# Nanobody mutations against a Bradyrhizobium DUF1476 protein

The target was a DUF1476 domain-containing protein from an unclassified Bradyrhizobium.

Target sequence: MTTFDKREEAFEKKFALEADLKFKAEARGNRLFALWAAEQLGLTGDAAVAYAKEQLAAVFAEGGETAVIRKITGDFAAKGLNFTPDNIRIRWREFFAEALAQLKTGG

Starting nanobody, numbered sequentially along the chain: QVQLVEYGGGSVQAGGYLRLSCVASGSSIDDYDMGWYRQAPGKERELVASIFSGDLTYYADSVKGRFTISRDNAKNTVYLQMNSLKPEDTAVYYCAADSWRRPGEEYWGQGTQVTVSS

A model of the two together, with the target as the first chain:
């Protein structure tokens, strides 16, 4: 663990949330992210929701985030979308931040 | 879109059991992440348990091992089985639904009172 890693952890702890709020933000953020991925694939309505639910089924298993990112990267590539795994991970973190902001303003 | 009504509240002695039901109408509960919250007088509302797609569940530490959330899509109902109740569990319990189709749109029931006596 580097000094930089310790600073990053300190910032996260400084902005730490009640466990319930953090968990709810994770759950909503995951949902927003998975629906975003479905939209990139051109899915709508029930098909988009079904795709999103399928991707999130394993997210809470050990290593599940990496597996989901790998799966979505492959689905995107099959459609000619050239997102890297890191691009997708960054978008996922952005959706967590958006979910957190929503919960702070709406409860 | 979805309307939620809680049932099963009441008064019980410490160590007792209650089963809450949240009956949904207007939409299928499969279109929502569902949860139970509680609020004691003068306190903030807190998350108790959630059930997600694939029947994944989450429990607050204060109820883990004592409470079980479940759902029955055929009856469009979510349950909270509350075992080994404590006076600290006394609160109004609310059912909530968080929309998959319109993320951020939350729907709430009117609540049901649970009172646990020493």
């Amino acid at each position: 663990m580097t000094t930089f890693d310790k600073r990053e952890e300190a910032f996260e702890k400084k902005f730490a949330l009640e466990a319930d709020l953090k968990f709810k933000a994770e759950a909503r953020g995951n949902r927003l992210f998975a629906l975003w991925a479905a939209e990139q694939l051109g899915l709508t309505g029930d098909a988009a929701v079904a795709y999103a639910k399928e991707q999130l089924a394993a997210v809470f298993a050990e290593g599940g985030e990496t597996a989901v990112i790998r799966k979505i990267t492959g689905d995107f590539a099959a459609k000619g979308l050239n997102f890297t795994p890191d691009n997708i991970r960054i978008r996922w973190r952005e959706f967590f931040a958006e979910a957190l902001a929503q919960l702070k303003t709406g409860g | 879109q979805v309307q939620l009504v809680e049932y099963g509240g009441g008064s019980v002695q410490a160590g007792g059991y209650l089963r809450l039901s949240c009956v949904a109408s207007g939409s299928s509960i499969d279109d929502y992440d569902m949860g139970w919250y509680r609020q004691a007088p003068g306190k903030e509302r807190e998350l108790v348990a959630s059930i997600f797609s694939g029947d994944l569940t989450y429990y607050a530490d204060s109820v883990k091992g004592r409470f079980t959330i479940s759902r029955d899509n055929a009856k469009n109902t979510v349950y909270l089985q509350m075992n080994s109740l404590k006076p600290e569990d006394t609160a109004v319990y609310y059912c909530a639904a968080d929309s998959w189709r319109r993320p951020g749109e939350e729907y709430w029931g009117q609540g049901t009172q649970v009172t646990v006596s020493s």

All structures were predicted, and every effect on binding was judged from their computed interface scores rather than measured.

## CDR2 and the CDR3 loop

The first variant, L to F at position 56 in CDR2, improved predicted binding. The leucine had rested against the target's F60, whereas the phenylalanine reached both F60 and F23. A larger, flat ring probably covered this pair of aromatic side chains more fully. The variant became the baseline.

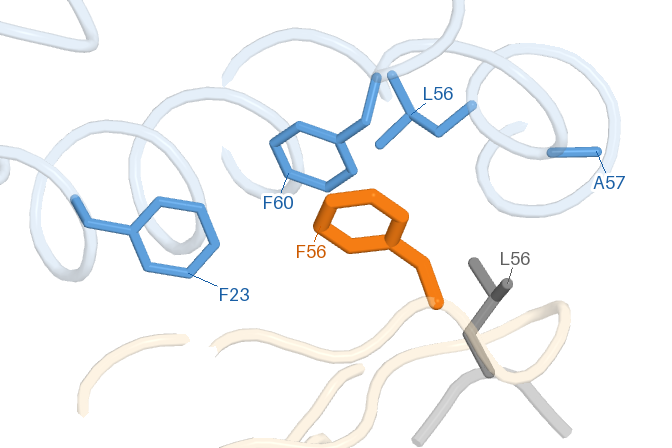
L to F at binder position 56, beside target F23, L56, A57 and F60, with the old side chain gray, the new one orange and the target's residues blue. Here and below, any dashes link polar atoms that lie close in one sampled model; a bond that most other predictions lack is treated as absent in the text.

Combining F to W at position 56 with R to G at position 101 in CDR3 gave a large predicted loss. The complex could not be modelled reliably, so there were no new contacts to read. In the baseline, F56 lay against the target's F23 and F60, while R101 formed a salt bridge with its D46 and touched V49. Either mutation could have been responsible.

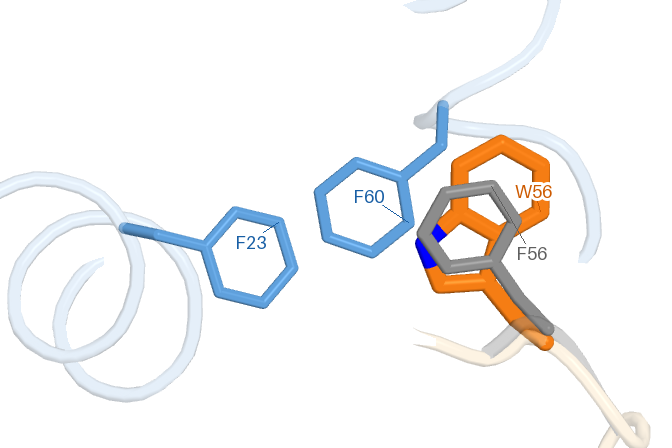
F to W at binder position 56, laid onto the earlier design's pose beside target F23 and F60.

R to H at position 101 with E to P at position 106, both in CDR3, was far inferior by the score. The binder's placement was again uncertain. Histidine is shorter than arginine and mostly neutral, making it a poorer partner for the target's D46. Proline restricts the backbone and cannot replace the salt bridges that E106 had made with the target's K24 and R28.

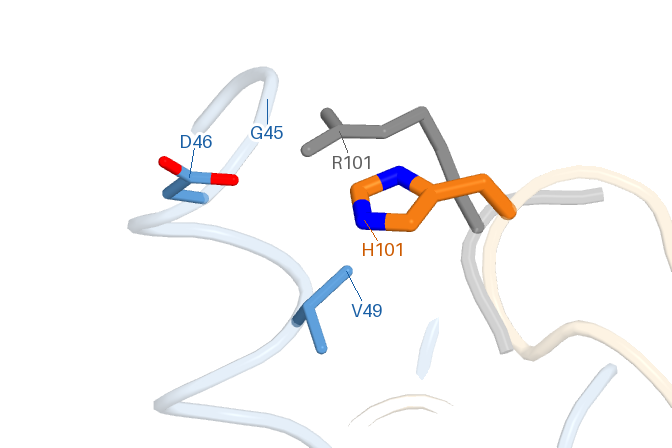
R to H at binder position 101, near target G45, D46 and V49.

On its own, E to W at position 106 greatly reduced predicted binding. No dependable pose emerged. The mutation put a bulky, neutral ring where an acid had paired with the target's K24 and R28, suggesting that this positively charged site favored a negative side chain.

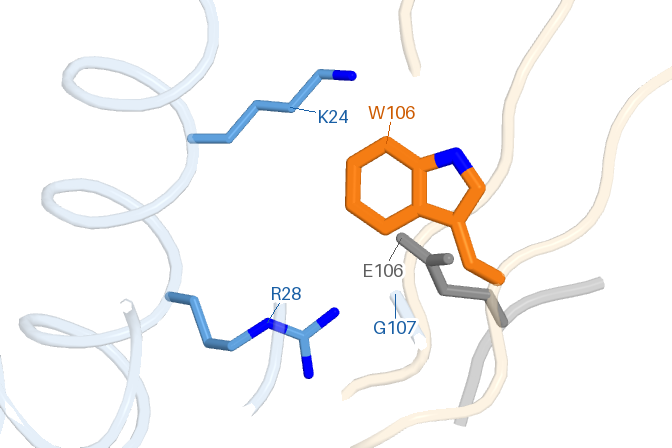
E to W at binder position 106, near target K24, R28 and G107.

A variant with F to W at position 56 and R to N at position 101 was expected to be a much weaker binder. Its orientation on the target was unresolved. Asparagine lacks the charge and reach that arginine had offered the target's D46, and tryptophan may have been too large beside F23 and F60. Both W56 variants had also lost R101, so the causes could not be separated.

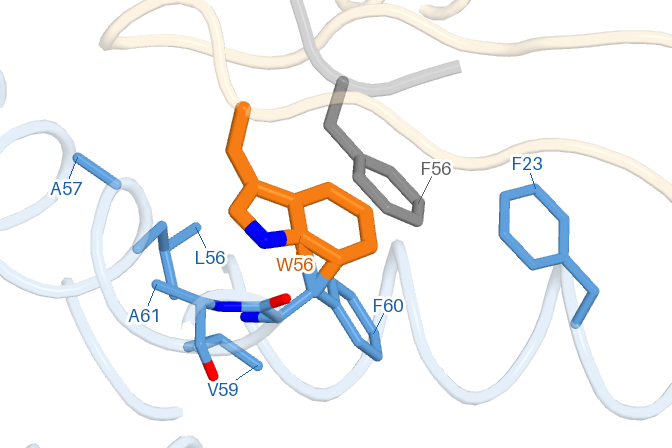
F to W at binder position 56, beside target F23, L56, A57, V59, F60 and A61.

G to Q at position 104 in CDR3, together with E to W at position 106, produced a large predicted loss. G104 had only grazed the target's R28 and Q102, and the variant gave no trustworthy complex. Replacing the acid at 106 with tryptophan had already done as much alone, so little could be learned about the glutamine.

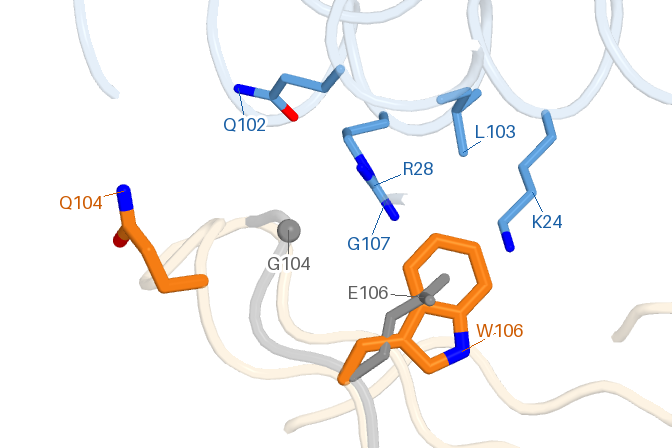
G to Q at binder position 104 and E to W at 106, laid onto the earlier design's pose near target K24, R28, Q102, L103 and G107.

## CDR1 and the target's basic residues

With D to S at position 30 in CDR1 and S to G at position 99 in CDR3, predicted binding fell sharply. Position 30 kept its backbone hydrogen bond to the target's K53 but lost the salt bridge. Position 99 brushed the target's R31 both before and after. These contacts hardly explained so large a drop, though glycine may have loosened CDR3.

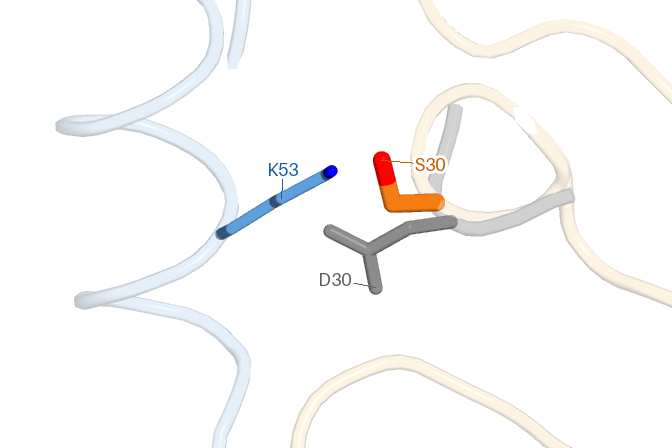
D to S at binder position 30, beside target K53.

D to S at position 30 with E to Q at position 106 was inferior by the score. S30 again held only the backbone bond to the target's K53. Q106, similar in shape to glutamate but uncharged, made no lasting contact in place of the salt bridges to K24 and R28. Elsewhere, the binder's D33 lost its packing against R31, Y37 its hydrogen bond to K24, and D98 its salt bridge to R28. This was consistent with E106 helping to anchor a wider polar network.

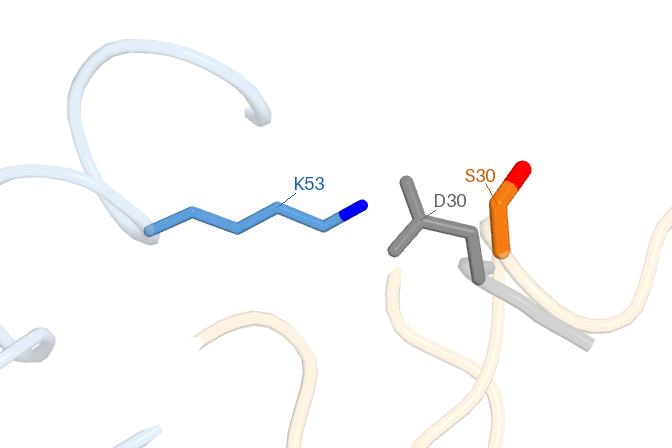
D to S at binder position 30, shown with target K53.

## Position 58 and the target's D20 and F23

Y to N at position 58 in CDR2 reduced predicted binding. The tyrosine had hydrogen-bonded to the target's D20 while lying against F23, and the shorter asparagine kept only the F23 contact. In the framework, L47 shifted its contact from D20 to F23, and Y37 lost its bond to K24. Tyrosine seemed to suit this spot by offering both a ring and a far-reaching hydroxyl.

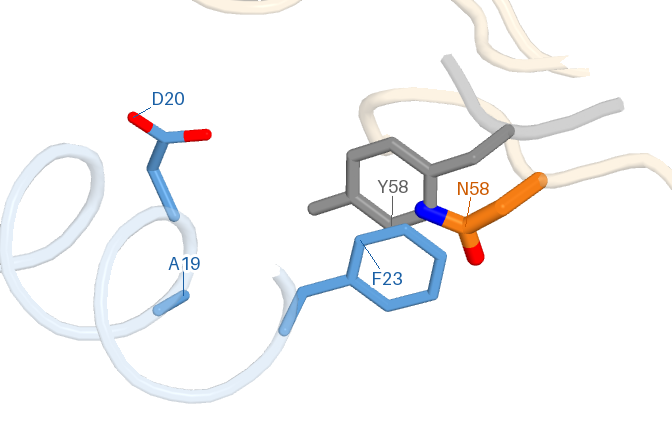
Y to N at binder position 58, near target A19, D20 and F23.

Y to W at position 58 plus P to W at position 103 in CDR3 was expected to bind much more weakly. W58 still met the target's F23 but made no hydrogen bond to D20. P103 had nestled against the target's R31, L32 and L35, whereas W103 touched L32 and Q102. The binder's D33 also stopped packing against R31. Extra bulk evidently did not replace these specific contacts, although each mutation's share was unknown.

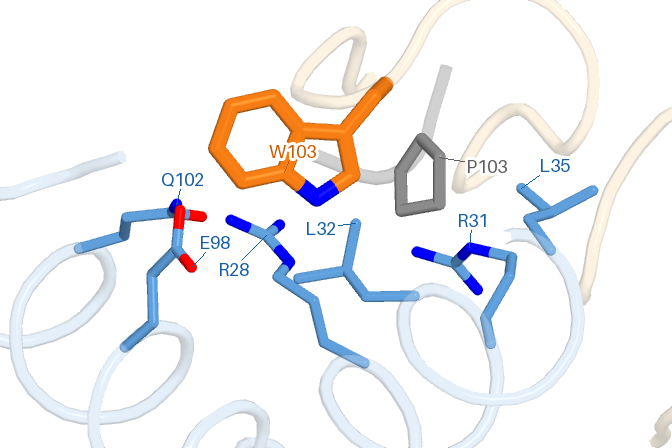
P to W at binder position 103, near target R28, R31, L32, L35, E98 and Q102.

## CDR1 and CDR3 around the target's R31 and K53

S to T at position 28 in CDR1, with D to S at position 30, left predicted binding essentially unchanged. Neither residue at 28 engaged the target consistently, and S30 retained the backbone bond to its K53. The salt bridge from D30 therefore looked dispensable, which pointed toward the mutations at 99 and 106 as the likelier causes of the earlier losses with S30.

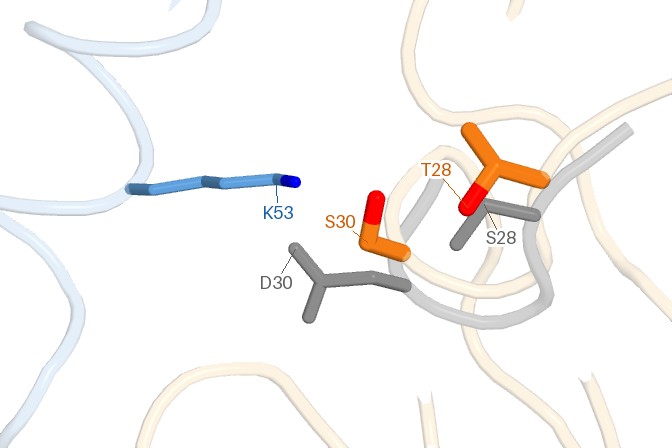
S to T at binder position 28 and D to S at 30, near target K53.

W to D at position 100 and G to Q at position 104, both in CDR3, together caused a large predicted loss. The model no longer settled on a clear binding mode. W100 had spread across the target's R31, A52, K53 and L56, while G104 had only skimmed R28 and Q102. A small acid could not cover the tryptophan's surface, a plausible cause, though glutamine may also have disturbed the loop.

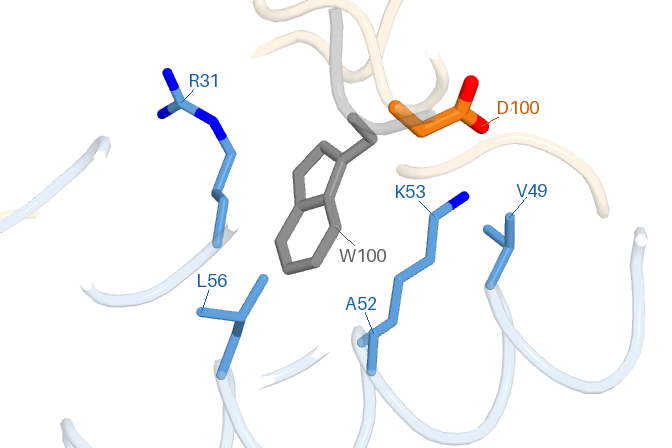
W to D at binder position 100, near target R31, V49, A52, K53 and L56.

D to S at position 30 with D to E at position 33, both in CDR1, was superior by the score. S30 kept only the backbone bond to the target's K53, and E33 both packed against R31 and formed a salt bridge with it, as D33 had. The binder's L47 and S50 gained contact with F23, while its F52 traded A27 for F60. The longer acid may have let the nanobody settle differently while still holding R31, but it was not tested alone here. Both mutations entered the baseline.

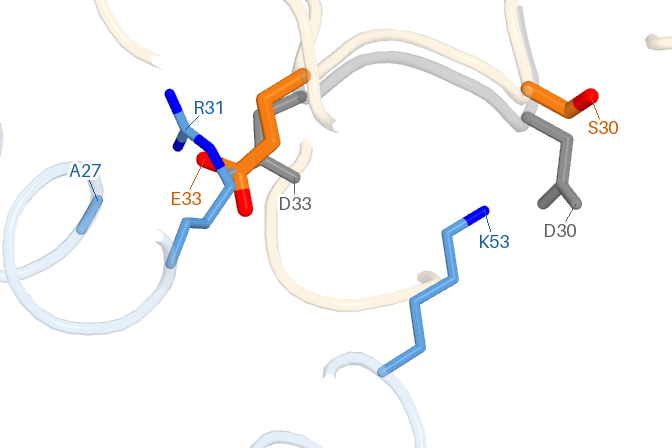
D to S at binder position 30 and D to E at 33, near target A27, R31 and K53.

## The aromatic patch and the tip of CDR3

S to Y at position 50 and F to I at position 52, both in CDR2, brought a predicted gain. S50 had touched only the target's F23, but Y50 extended along K24 too. I52 kept the contact with F60 and gave up the one with F23. The binder's F56 regained F23 as L47 left it, and S99 formed a backbone hydrogen bond to R31. Enlarging one side chain while trimming its neighbor may have improved the fit, and the pair was carried forward.

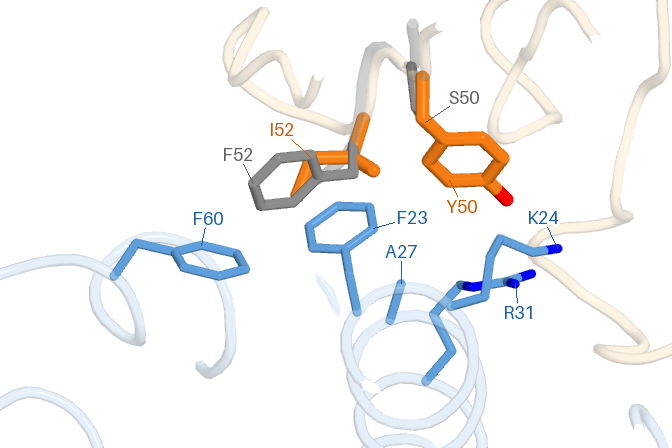
S to Y at binder position 50 and F to I at 52, near target F23, K24, A27, R31 and F60.

R to Y at position 101 was expected to make a stronger binder. In this baseline the arginine no longer bridged to the target's D46 and merely lay against V49. Tyrosine kept the V49 contact and added a hydrogen bond to D46. Its rigid ring probably presented a polar tip more reliably than the flexible arginine. Y101 joined the baseline.

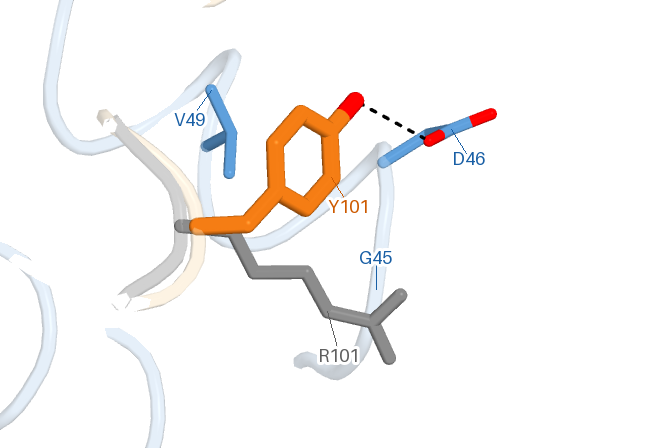
R to Y at binder position 101, near target G45, D46 and V49.

Y to F at position 50 with Y to L at position 101 proved far inferior by the score. F50 retained the target's F23 but lost K24, and L101 retained V49 but could not hydrogen-bond to D46. The binder's F56 also lost F23, and Y58 lost a bond to the backbone of D20. Both mutations removed a hydroxyl, suggesting that hydrophobic contact alone was insufficient at one or both sites.

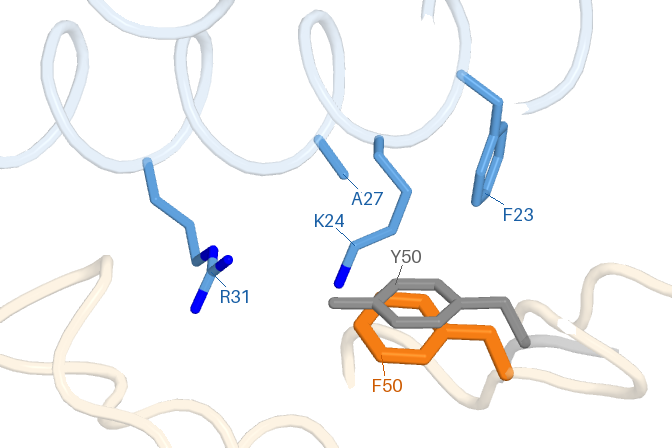
Y to F at binder position 50, near target F23, K24, A27 and R31.

Predicted binding was reduced by W to Y at position 100. Tyrosine still met the target's R31 and K53 but missed V49, A52 and L56, all of which tryptophan had reached. A new salt bridge from the binder's D31 to K53 did not make up the difference. The broader indole ring appeared necessary to cover this hydrophobic patch.

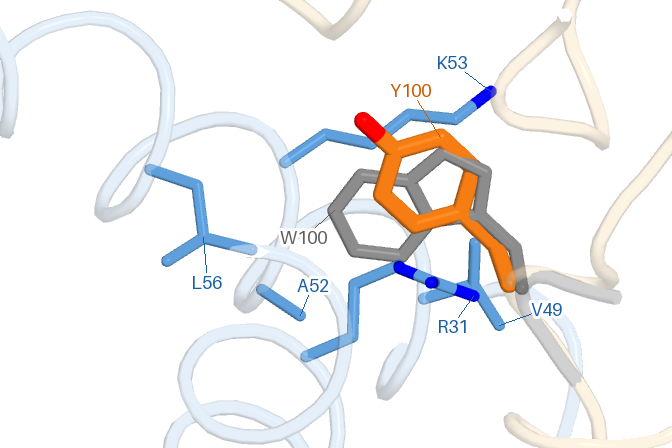
W to Y at binder position 100, near target R31, V49, A52, K53 and L56.

Y to D at position 101 resulted in a predicted loss. Aspartate only grazed the target's L35 and V49 and made no bond to D46, whose like charge may have repelled it. The binder's W100 picked up L35, but the backbone hydrogen bonds from S30 to K53 and from D98 to R31 disappeared.

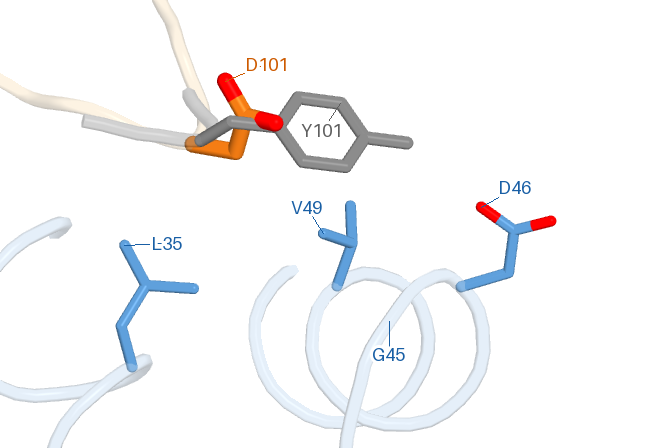
Y to D at binder position 101, near target L35, G45, D46 and V49.

E to D at position 33 with Y to A at position 101 was expected to be a weaker binder. D33 preserved the packing and salt bridge with the target's R31, while A101 lost the D46 bond and scarcely reached L35 and V49. The binder's D98 lost its salt bridge to R28, along with its packing and backbone bond to R31. The contacts pointed more to the missing tyrosine, though the shorter acid may have contributed.

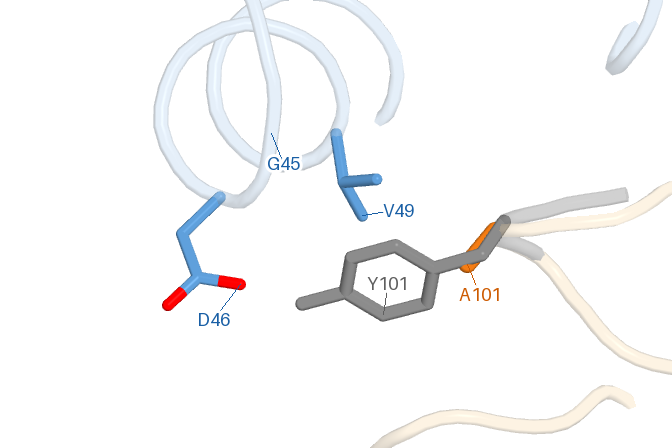
Y to A at binder position 101, near target G45, D46 and V49.

## What the target favored

The best design was the baseline carrying S30, E33, Y50, I52, F56 and Y101. It was far superior to the starting nanobody by the score, and its interface was predicted with confidence.

Final sequence: QVQLVEYGGGSVQAGGYLRLSCVASGSSISDYEMGWYRQAPGKERELVAYIISGDFTYYADSVKGRFTISRDNAKNTVYLQMNSLKPEDTAVYYCAADSWYRPGEEYWGQGTQVTVSS

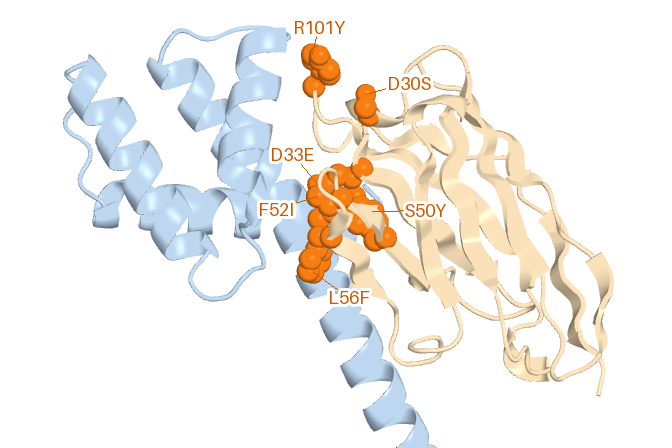
The final complex, with the target pale blue, the binder pale orange and side chains that differ from the start shown as orange spheres.

The predictions favored acids facing the target's basic residues: E33 against R31, D98 against R28 and R31, and E106 against K24 and R28. At K53, a backbone hydrogen bond from position 30 appeared sufficient.

Around the target's F23 and F60, they favored aromatic and hydrophobic side chains, namely F56 and the pairing of Y50 with I52, plus Y58 to hydrogen-bond to D20. In CDR3, they favored the broad ring of W100 across R31, V49, A52, K53 and L56, and Y101 to cover V49 while bonding to D46. The compact P103 stayed against R31, L32 and L35.

The changes to avoid, by these predictions, were removing the charge at 106, shrinking the ring at 100, and giving up the hydrogen bond from 58 or 101. Tryptophan at 56 or 103, phenylalanine at 50, glycine at 99 and glutamine at 104 appeared only in double mutants with large predicted losses, so they remained suspect without being individually ruled out.